# Fitting a nanobody to a phage head-tail adaptor protein

The surface covered here belongs to a phage head-tail adaptor protein from Moraxellaceae. It spans several strands and their neighbouring loops, mixing nonpolar side chains with polar and charged ones.

The target sequence: MARLSRNQLKTPIEILRSIATTNDYGEPVDGEPSVVSTVFCEWLPISANAAITGKVQGVNITAKLYVDIETDIQSTDKIRLIETNQTYTVASVMPVPADKKIMVLCEQK

The starting nanobody (VHH): QVQLVESGGGVVQAGGSLRLSCAASGSNIEIIMMAWYRQAPGNVRRLVAAIFVDSGKINYEDSVRGRFTISRDNAENTVSLQMNSLKPEDTAIYYCNVASRNIRTGEYSISWGQGTQVTVSS

Backbone model:
């Protein structure tokens, strides 16, 4: 049995998004973040050494994940890893259409 | 494929208790995570509690920690939420959420219950 790429999508996450609203002065501000979706992802933890190296070079990437290509995700979103209750900020969103996936790089703040 | 049946909602006085239950059924299902979400009037849906089958990890929203207890019955694929010391702020529609895998096809899926109303009066 060859392992299919979709069978690696086994980690439940939340995709969280804030929608801009307007304050009393007509200026845009971020609204309360909401759950866009709860989906499965392939969660690829970055080793402690890679995370430390990223910080030294001014890059703070602490996680990589893949979601299905049809997933509604934006570079301004946050990811909650439900099992650990840790929240990550999306740093980049890179579609990989040949593999029918989106690669997402995240930082934890 | 996964069917969820929620029960246990209702009206209760502040300081009271309720127990929600959600039974998952379906052929060839392996449960990964069972969870409760809630949506208060005028607010977004938020995670209340989640329990992971393999690791046994349980996570709670900060506002319910110590008052709510999520538990799972392995024999019946049922998740429960014991809600004690209820406050009016806990008034919401509570939704069961299940992450599962079909062991025949290998496909992963997320399923939602229909929601059950919990109302806490002062």
């Amino acid at each position: 049995m060859a392992r299919l790429s979709r069978n690696q999508l086994k980690t439940p996450i939340e995709i969280l998004r804030s929608i801009a609203t307007t304050n009393d002065y007509g200026e845009p501000v971020d609204g309360e973040p909401s759950v866009v979706s709860t989906v499965f992802c392939e969660w690829l933890p970055i080793s402690a050494n890679a995370a430390i190296t990223g910080k030294v070079q001014g890059v703070n990437i602490t996680a990589k994940l893949y979601v299905d290509i049809e997933t509604d995700i934006q570079s301004t979103d946050k990811i909650r890893l439900i099992e650990t209750n840790q929240t990550y900020t999306v740093a980049s969103v890179m579609p990989v259409p040949a593999d029918k996936k989106i690669m997402v790089l995240c930082e934890q703040k | 494929q996964v069917q969820l049946v929620e029960s246990g909602g209702g009206v209760v006085q502040a300081g009271g208790s309720l127990r929600l239950s959600c039974a998952a059924s379906g052929s060839n299902i392996e449960i990964i995570m069972m969870a409760w979400y809630r949506q208060a009037p005028g607010n977004v849906r938020r995670l209340v509690a989640a329990i992971f089958v393999d690791s046994g990890k349980i996570n709670y929203e900060d506002s319910v920690r110590g008052r709510f207890t999520i538990s799972r019955d392995n024999a019946e694929n049922t998740v429960s939420l014991q809600m004690n010391s209820l406050k009016p702020e806990d008034t919401a529609i509570y939704y069961c959420n299940v992450a599962s895998r079909n062991i025949r096809t290998g496909e992963y899926s997320i399923s939602w219950g229909q929601g059950t109303q919990v109302t806490v009066s002062s």

All structures and outcomes here are predicted by computation, and none comes from an experiment. Residues are numbered sequentially along each chain, not by an antibody scheme.

At the outset, the binder's CDR1 and CDR2 loops cover target Pro12, Ile82 and Glu83, while CDR3 lies against Phe40 and the stretch from Asn7 to Lys10. In the binder's framework, Tyr37 hydrogen-bonds to target Glu14 and Thr38, Val44 rests on Ser34, and Arg46 forms a salt bridge with Glu32.

Each candidate is made from the working design, the best sequence so far, and compared with it. Mutations always refer to the binder.

## The CDR loops over the target's Pro12, Ile82 and Phe40

Were the binder to take on M33Y and A99M, the predicted result would be a large loss of binding. Met33 in CDR1 lies against target Pro12 and Ile82, and Ala99 in CDR3 against Phe40. A rigid ring may fit less well than flexible methionine at 33, but both side chains grow, and the candidate has no reliable pose to show which matters.

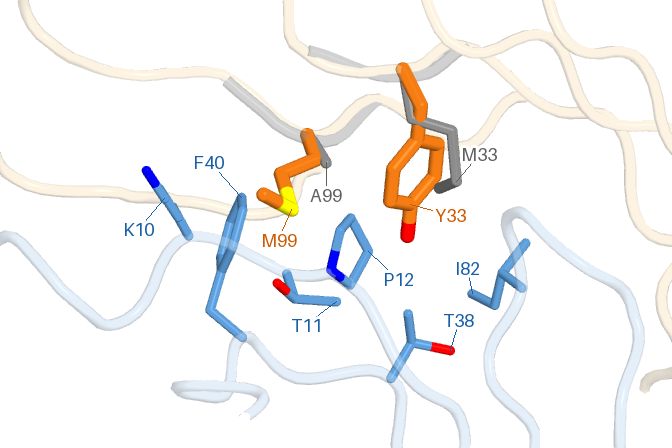
M33Y and A99M, overlaid on the earlier design's pose near target Pro12, Phe40 and Ile82, with old side chains gray, new ones orange and target residues blue. Only one of the repeated predictions is pictured each time, with dashes for its possible hydrogen bonds; the discussion ignores those that don't recur across predictions.

The F52K and Y108V variant is predicted to engage the target far less strongly than the working design. Phe52 in CDR2 covers target Pro12, Ile82 and Glu83, while Tyr108 in CDR3 spans Asn7, Leu9, Lys10 and Phe40. Lysine could complement Glu83, but it brings charge to otherwise nonpolar neighbours. The candidate's position is uncertain, so this is only an inference.

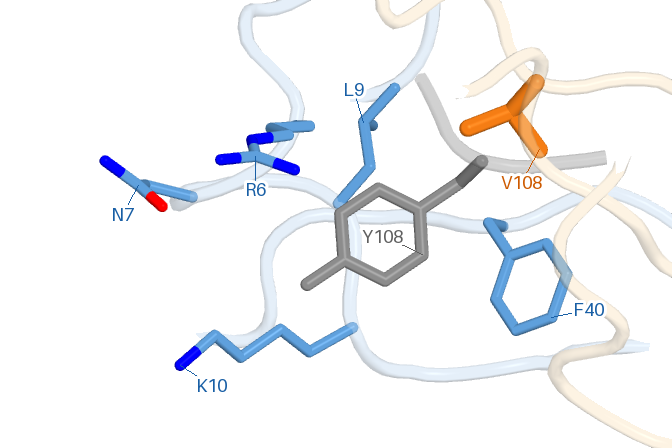
Y108V beside target Asn7, Leu9, Lys10 and Phe40.

The sequence containing N59M and T105S is expected to bind more loosely, and it yields no dependable pose. Asn59 in CDR2 hydrogen-bonds to the backbone of target Ile82 and Glu83 and rests on Asn85, whereas Thr105 in CDR3 only grazes Asn7. Methionine cannot replace an amide's hydrogen bonds, which makes it the likelier cause.

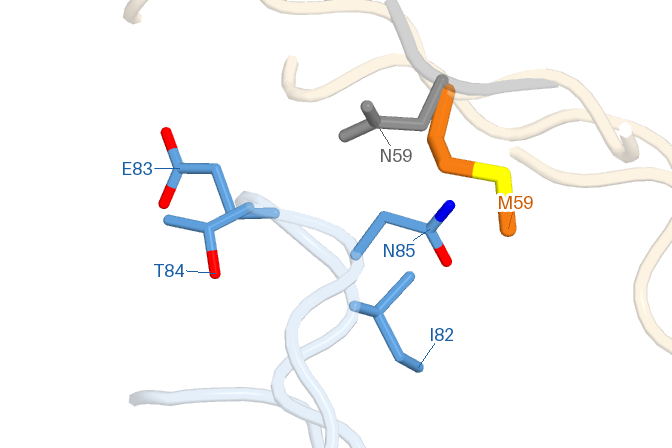
N59M, overlaid on the earlier design's pose beside target Ile82, Glu83 and Asn85.

With S55M and G106H, the predicted result is a large loss of binding. Ser55 in CDR2 hydrogen-bonds to target Glu83, and Gly106 in CDR3 brushes Asn7. Replacing a small hydroxyl with a long nonpolar chain would forfeit that bond, though without a settled pose the histidine cannot be cleared.

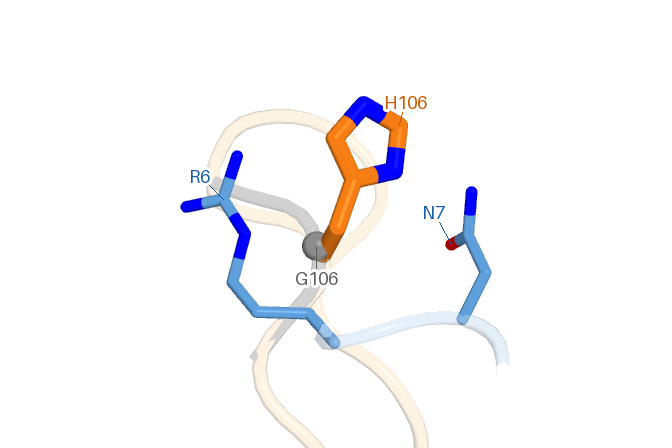
G106H near target Arg6 and Asn7.

The I32W and S109L variant engages the target far less strongly in the prediction. Ile32 in CDR1 has only glancing contact with target Lys10 and Pro12, as does Ser109 in CDR3 with Phe40. Light contact need not mean spare room, and the larger side chains may disturb their loops. No trustworthy pose emerges to confirm it.

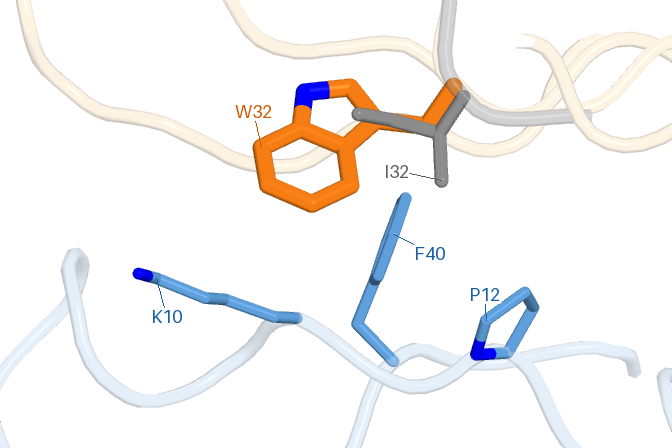
I32W near target Lys10, Pro12 and Phe40.

The sequence containing I32W and Y108V is predicted to bind far more loosely, again without a clear placement. It adds bulk beside target Pro12 and shortens the side chain reaching Lys10 and Phe40. Both mutations have appeared in other weak candidates, but neither has been tested alone.

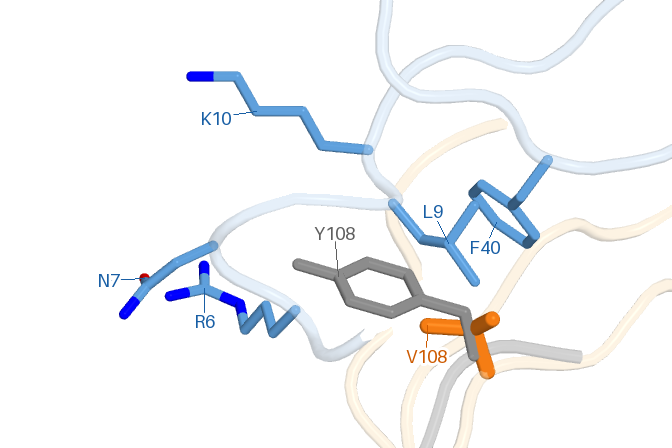
Y108V with target Arg6, Asn7, Leu9, Lys10 and Phe40.

Introducing M33W and I110V brings a large predicted loss of binding and leaves the pose unresolved. Tryptophan replaces the methionine on target Pro12 and Ile82, while valine trims Ile110 in CDR3, which rests on Thr38 and Phe40. Both aromatic replacements at 33 accompany large losses, suggesting limited room there.

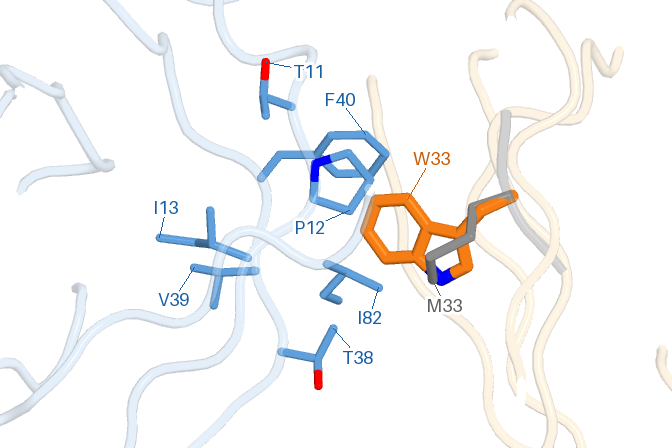
M33W, overlaid on the earlier design's pose among target Pro12, Thr38, Phe40 and Ile82.

The F52R and I110Y variant is expected to engage the target far less strongly. Arginine, like lysine, puts charge where phenylalanine covers target Pro12 and Ile82, and tyrosine may crowd the isoleucine's place on Thr38 and Phe40. The candidate cannot be placed reliably, so either could be responsible.

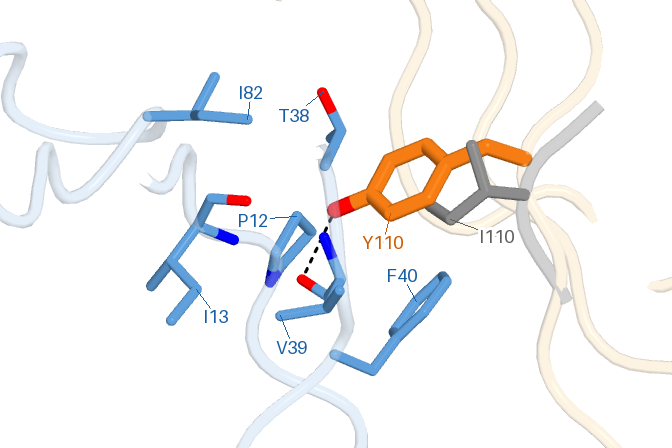
I110Y near target Pro12, Thr38, Val39 and Phe40.

## The rim of the interface and the target's Glu83

The sequence containing D54E and S100D is predicted to bind more tightly and becomes the working design. Position 54 in CDR2 has no lasting target contact before or after, and position 100 in CDR3 just skims Phe40 either way. The contacts do not explain the gain, although loop shape or the added negative charge might contribute.

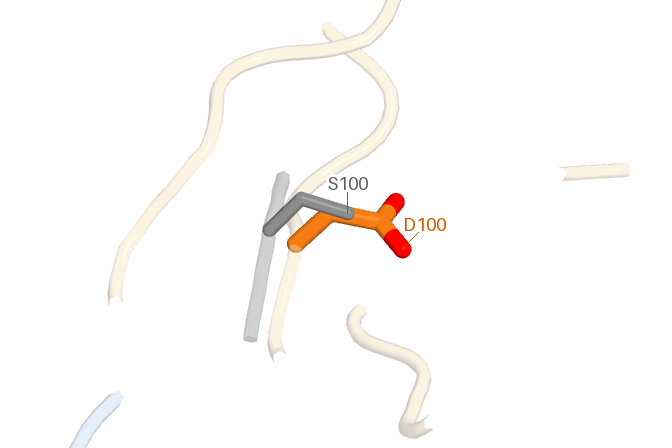
S100D, with no target residue close enough to be drawn.

Were the binder to take on R101I and G106E, both in CDR3, the predicted result would be an improvement in binding, so both are carried forward. Arg101 gives up its hydrogen bond to target Asn7, position 106 stops brushing Arg6, and neither new residue makes a steady contact. Binder Tyr108 also lets go of Arg6 and Leu9.

Lost contacts hardly explain a gain. One possibility is that a less positive CDR3 better suits a target segment carrying Arg6 and Lys10.

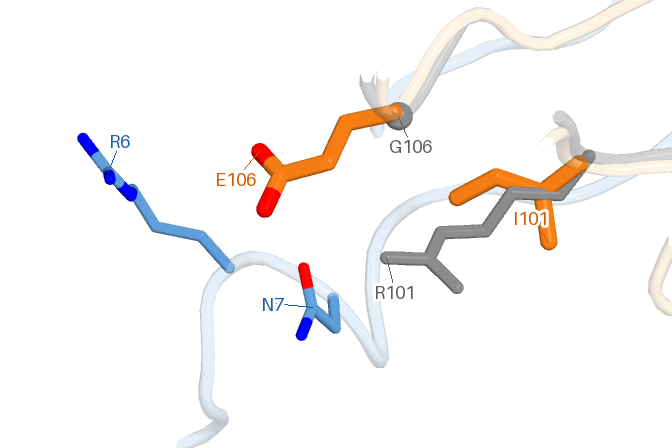
G106E and R101I near target Arg6 and Asn7.

The S55N and D100V variant is predicted to engage the target far less strongly, with no dependable pose. Asparagine can donate a hydrogen bond, but its greater length may spoil the geometry that Ser55 has with target Glu83. Valine also removes the recently acquired charge at 100, at the fringe of Phe40, so the cause is ambiguous.

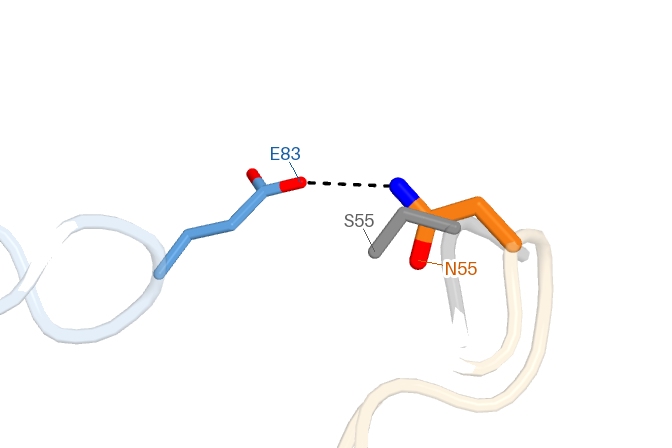
S55N beside target Glu83.

## CDR2 and CDR3 along the target's strands and loops

The sequence containing F52L and Y108L is expected to bind far more loosely. Phe52 still covers target Pro12, Ile82 and Glu83, and Tyr108 now rests on Lys10 and Phe40. The pose is uncertain, but since leucine is also nonpolar, hydrophobicity alone may not be enough at 52.

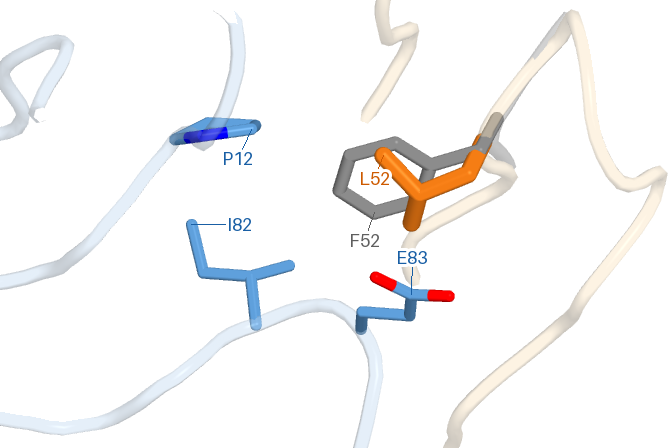
F52L beside target Pro12, Ile82 and Glu83.

With F52Y and Y108Q, the predicted result is a large loss of binding and no settled placement. Tyrosine keeps the ring over target Pro12 and Ile82 but adds a hydroxyl, while glutamine offers Phe40 a polar amide. Every replacement of Phe52 accompanies a large loss, which suggests a close fit, though each comes with a second mutation.

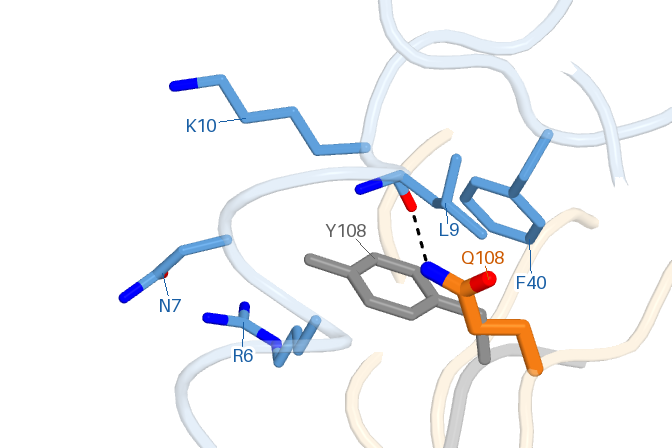
Y108Q near target Asn7, Leu9, Lys10 and Phe40.

The A99M and Y108P variant is predicted to engage the target more strongly and becomes the working design. Where Ala99 meets only target Phe40, Met99 extends across Pro12, Thr38, Val39 and Phe40. Pro108 keeps Phe40 but releases Lys10, which binder Ile101 now contacts, and binder Ile110 leaves Thr38.

Methionine plausibly fills out the nonpolar patch while proline stiffens CDR3, but their contributions cannot be separated. The earlier loss with A99M may therefore reflect M33Y or the different loop around it. Position 108 evidently does not need an aromatic ring in this setting.

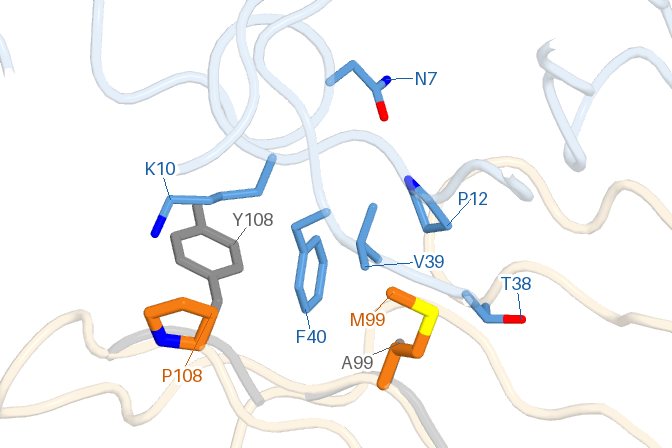
A99M and Y108P near target Lys10, Pro12, Thr38, Val39 and Phe40.

The sequence containing V53P and E106G is predicted to bind with about the same tightness, and the working design stays as it is. Position 53 in CDR2 makes no stable target contact as either residue, and the restored Gly106 only brushes target Arg6. Unless the mutations offset each other, Glu106 contributes little at this stage.

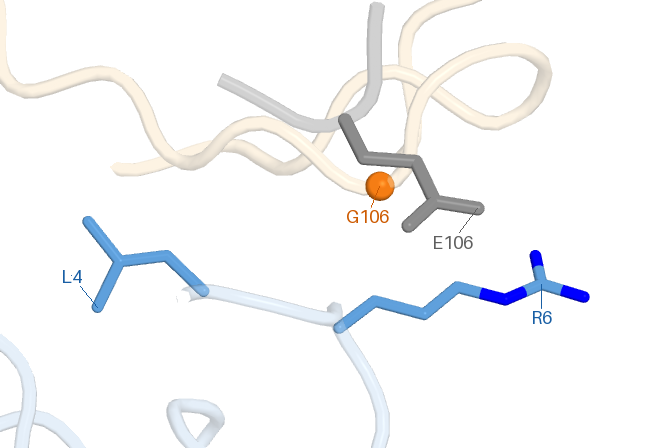
E106G near target Leu4 and Arg6.

Were the binder to take on E30G and N59D, the predicted result would be a large loss of binding. Glu30 in CDR1 has no lasting target contact, whereas Asn59 hydrogen-bonds to the backbone of target Ile82 and Glu83. Aspartate, like methionine, lacks the amide donor, and it brings negative charge near Glu83. That is a plausible cause, but the pose is unreliable and glycine could also loosen CDR1.

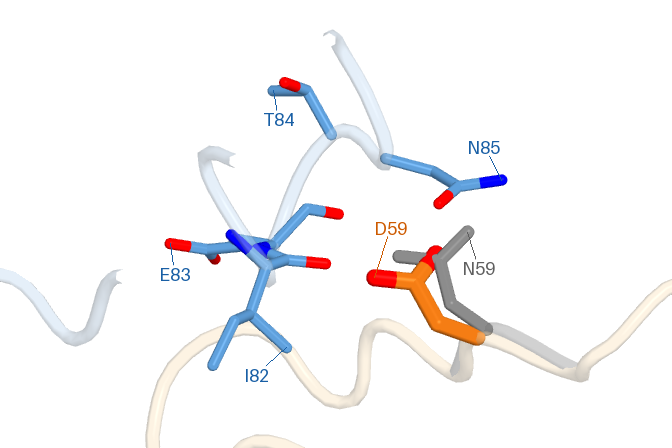
N59D, overlaid on the earlier design's pose beside target Ile82, Glu83, Thr84 and Asn85.

## The whole interface

The best design overall carries D54E, A99M, S100D, R101I, G106E and Y108P. It is predicted to bind far better than the starting nanobody, with moderate confidence in the modelled interface.

Its sequence: QVQLVESGGGVVQAGGSLRLSCAASGSNIEIIMMAWYRQAPGNVRRLVAAIFVESGKINYEDSVRGRFTISRDNAENTVSLQMNSLKPEDTAIYYCNVMDINIRTEEPSISWGQGTQVTVSS

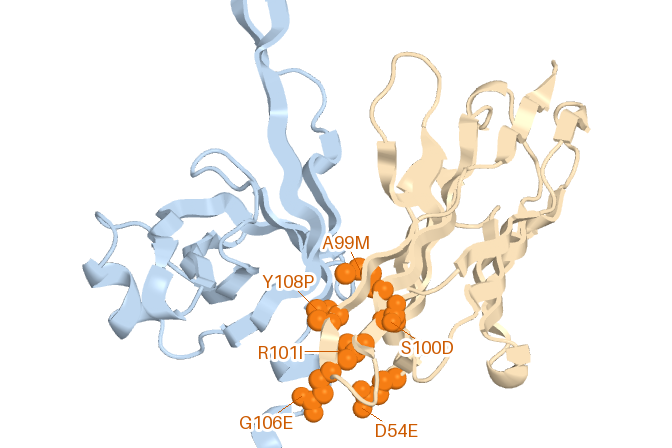
The final complex, with the target pale blue, the binder pale orange and side chains that differ from the start as orange spheres.

## What this target wants from a binder

The predictions favor close nonpolar packing over the target's Pro12, Val39, Phe40 and Ile82. On the binder, that means flexible methionines at 33 and 99, phenylalanine at 52, isoleucines at 32 and 110, and proline at 108 alongside Met99. Ile101 adds a contact with target Lys10.

They also favor keeping the polar anchors: a small hydroxyl at binder position 55 for target Glu83, an amide at 59 for the backbone of Ile82 and Glu83, and Tyr37 for Glu14 and Thr38. Binder Lys57 rests on target Glu83 and Val44 on Ser34, though these two, like Tyr37, are never varied. Acidic residues are tolerated at the peripheral positions 54, 100 and 106.

The predictions disfavor bulky rings at 32, 33 and 110, replacing Phe52, and disturbing the hydrogen bonds from Ser55 and Asn59. Because every candidate carries a pair of mutations, these preferences are inferred from combinations, and a mutation from a weak pair can still belong in a stronger design.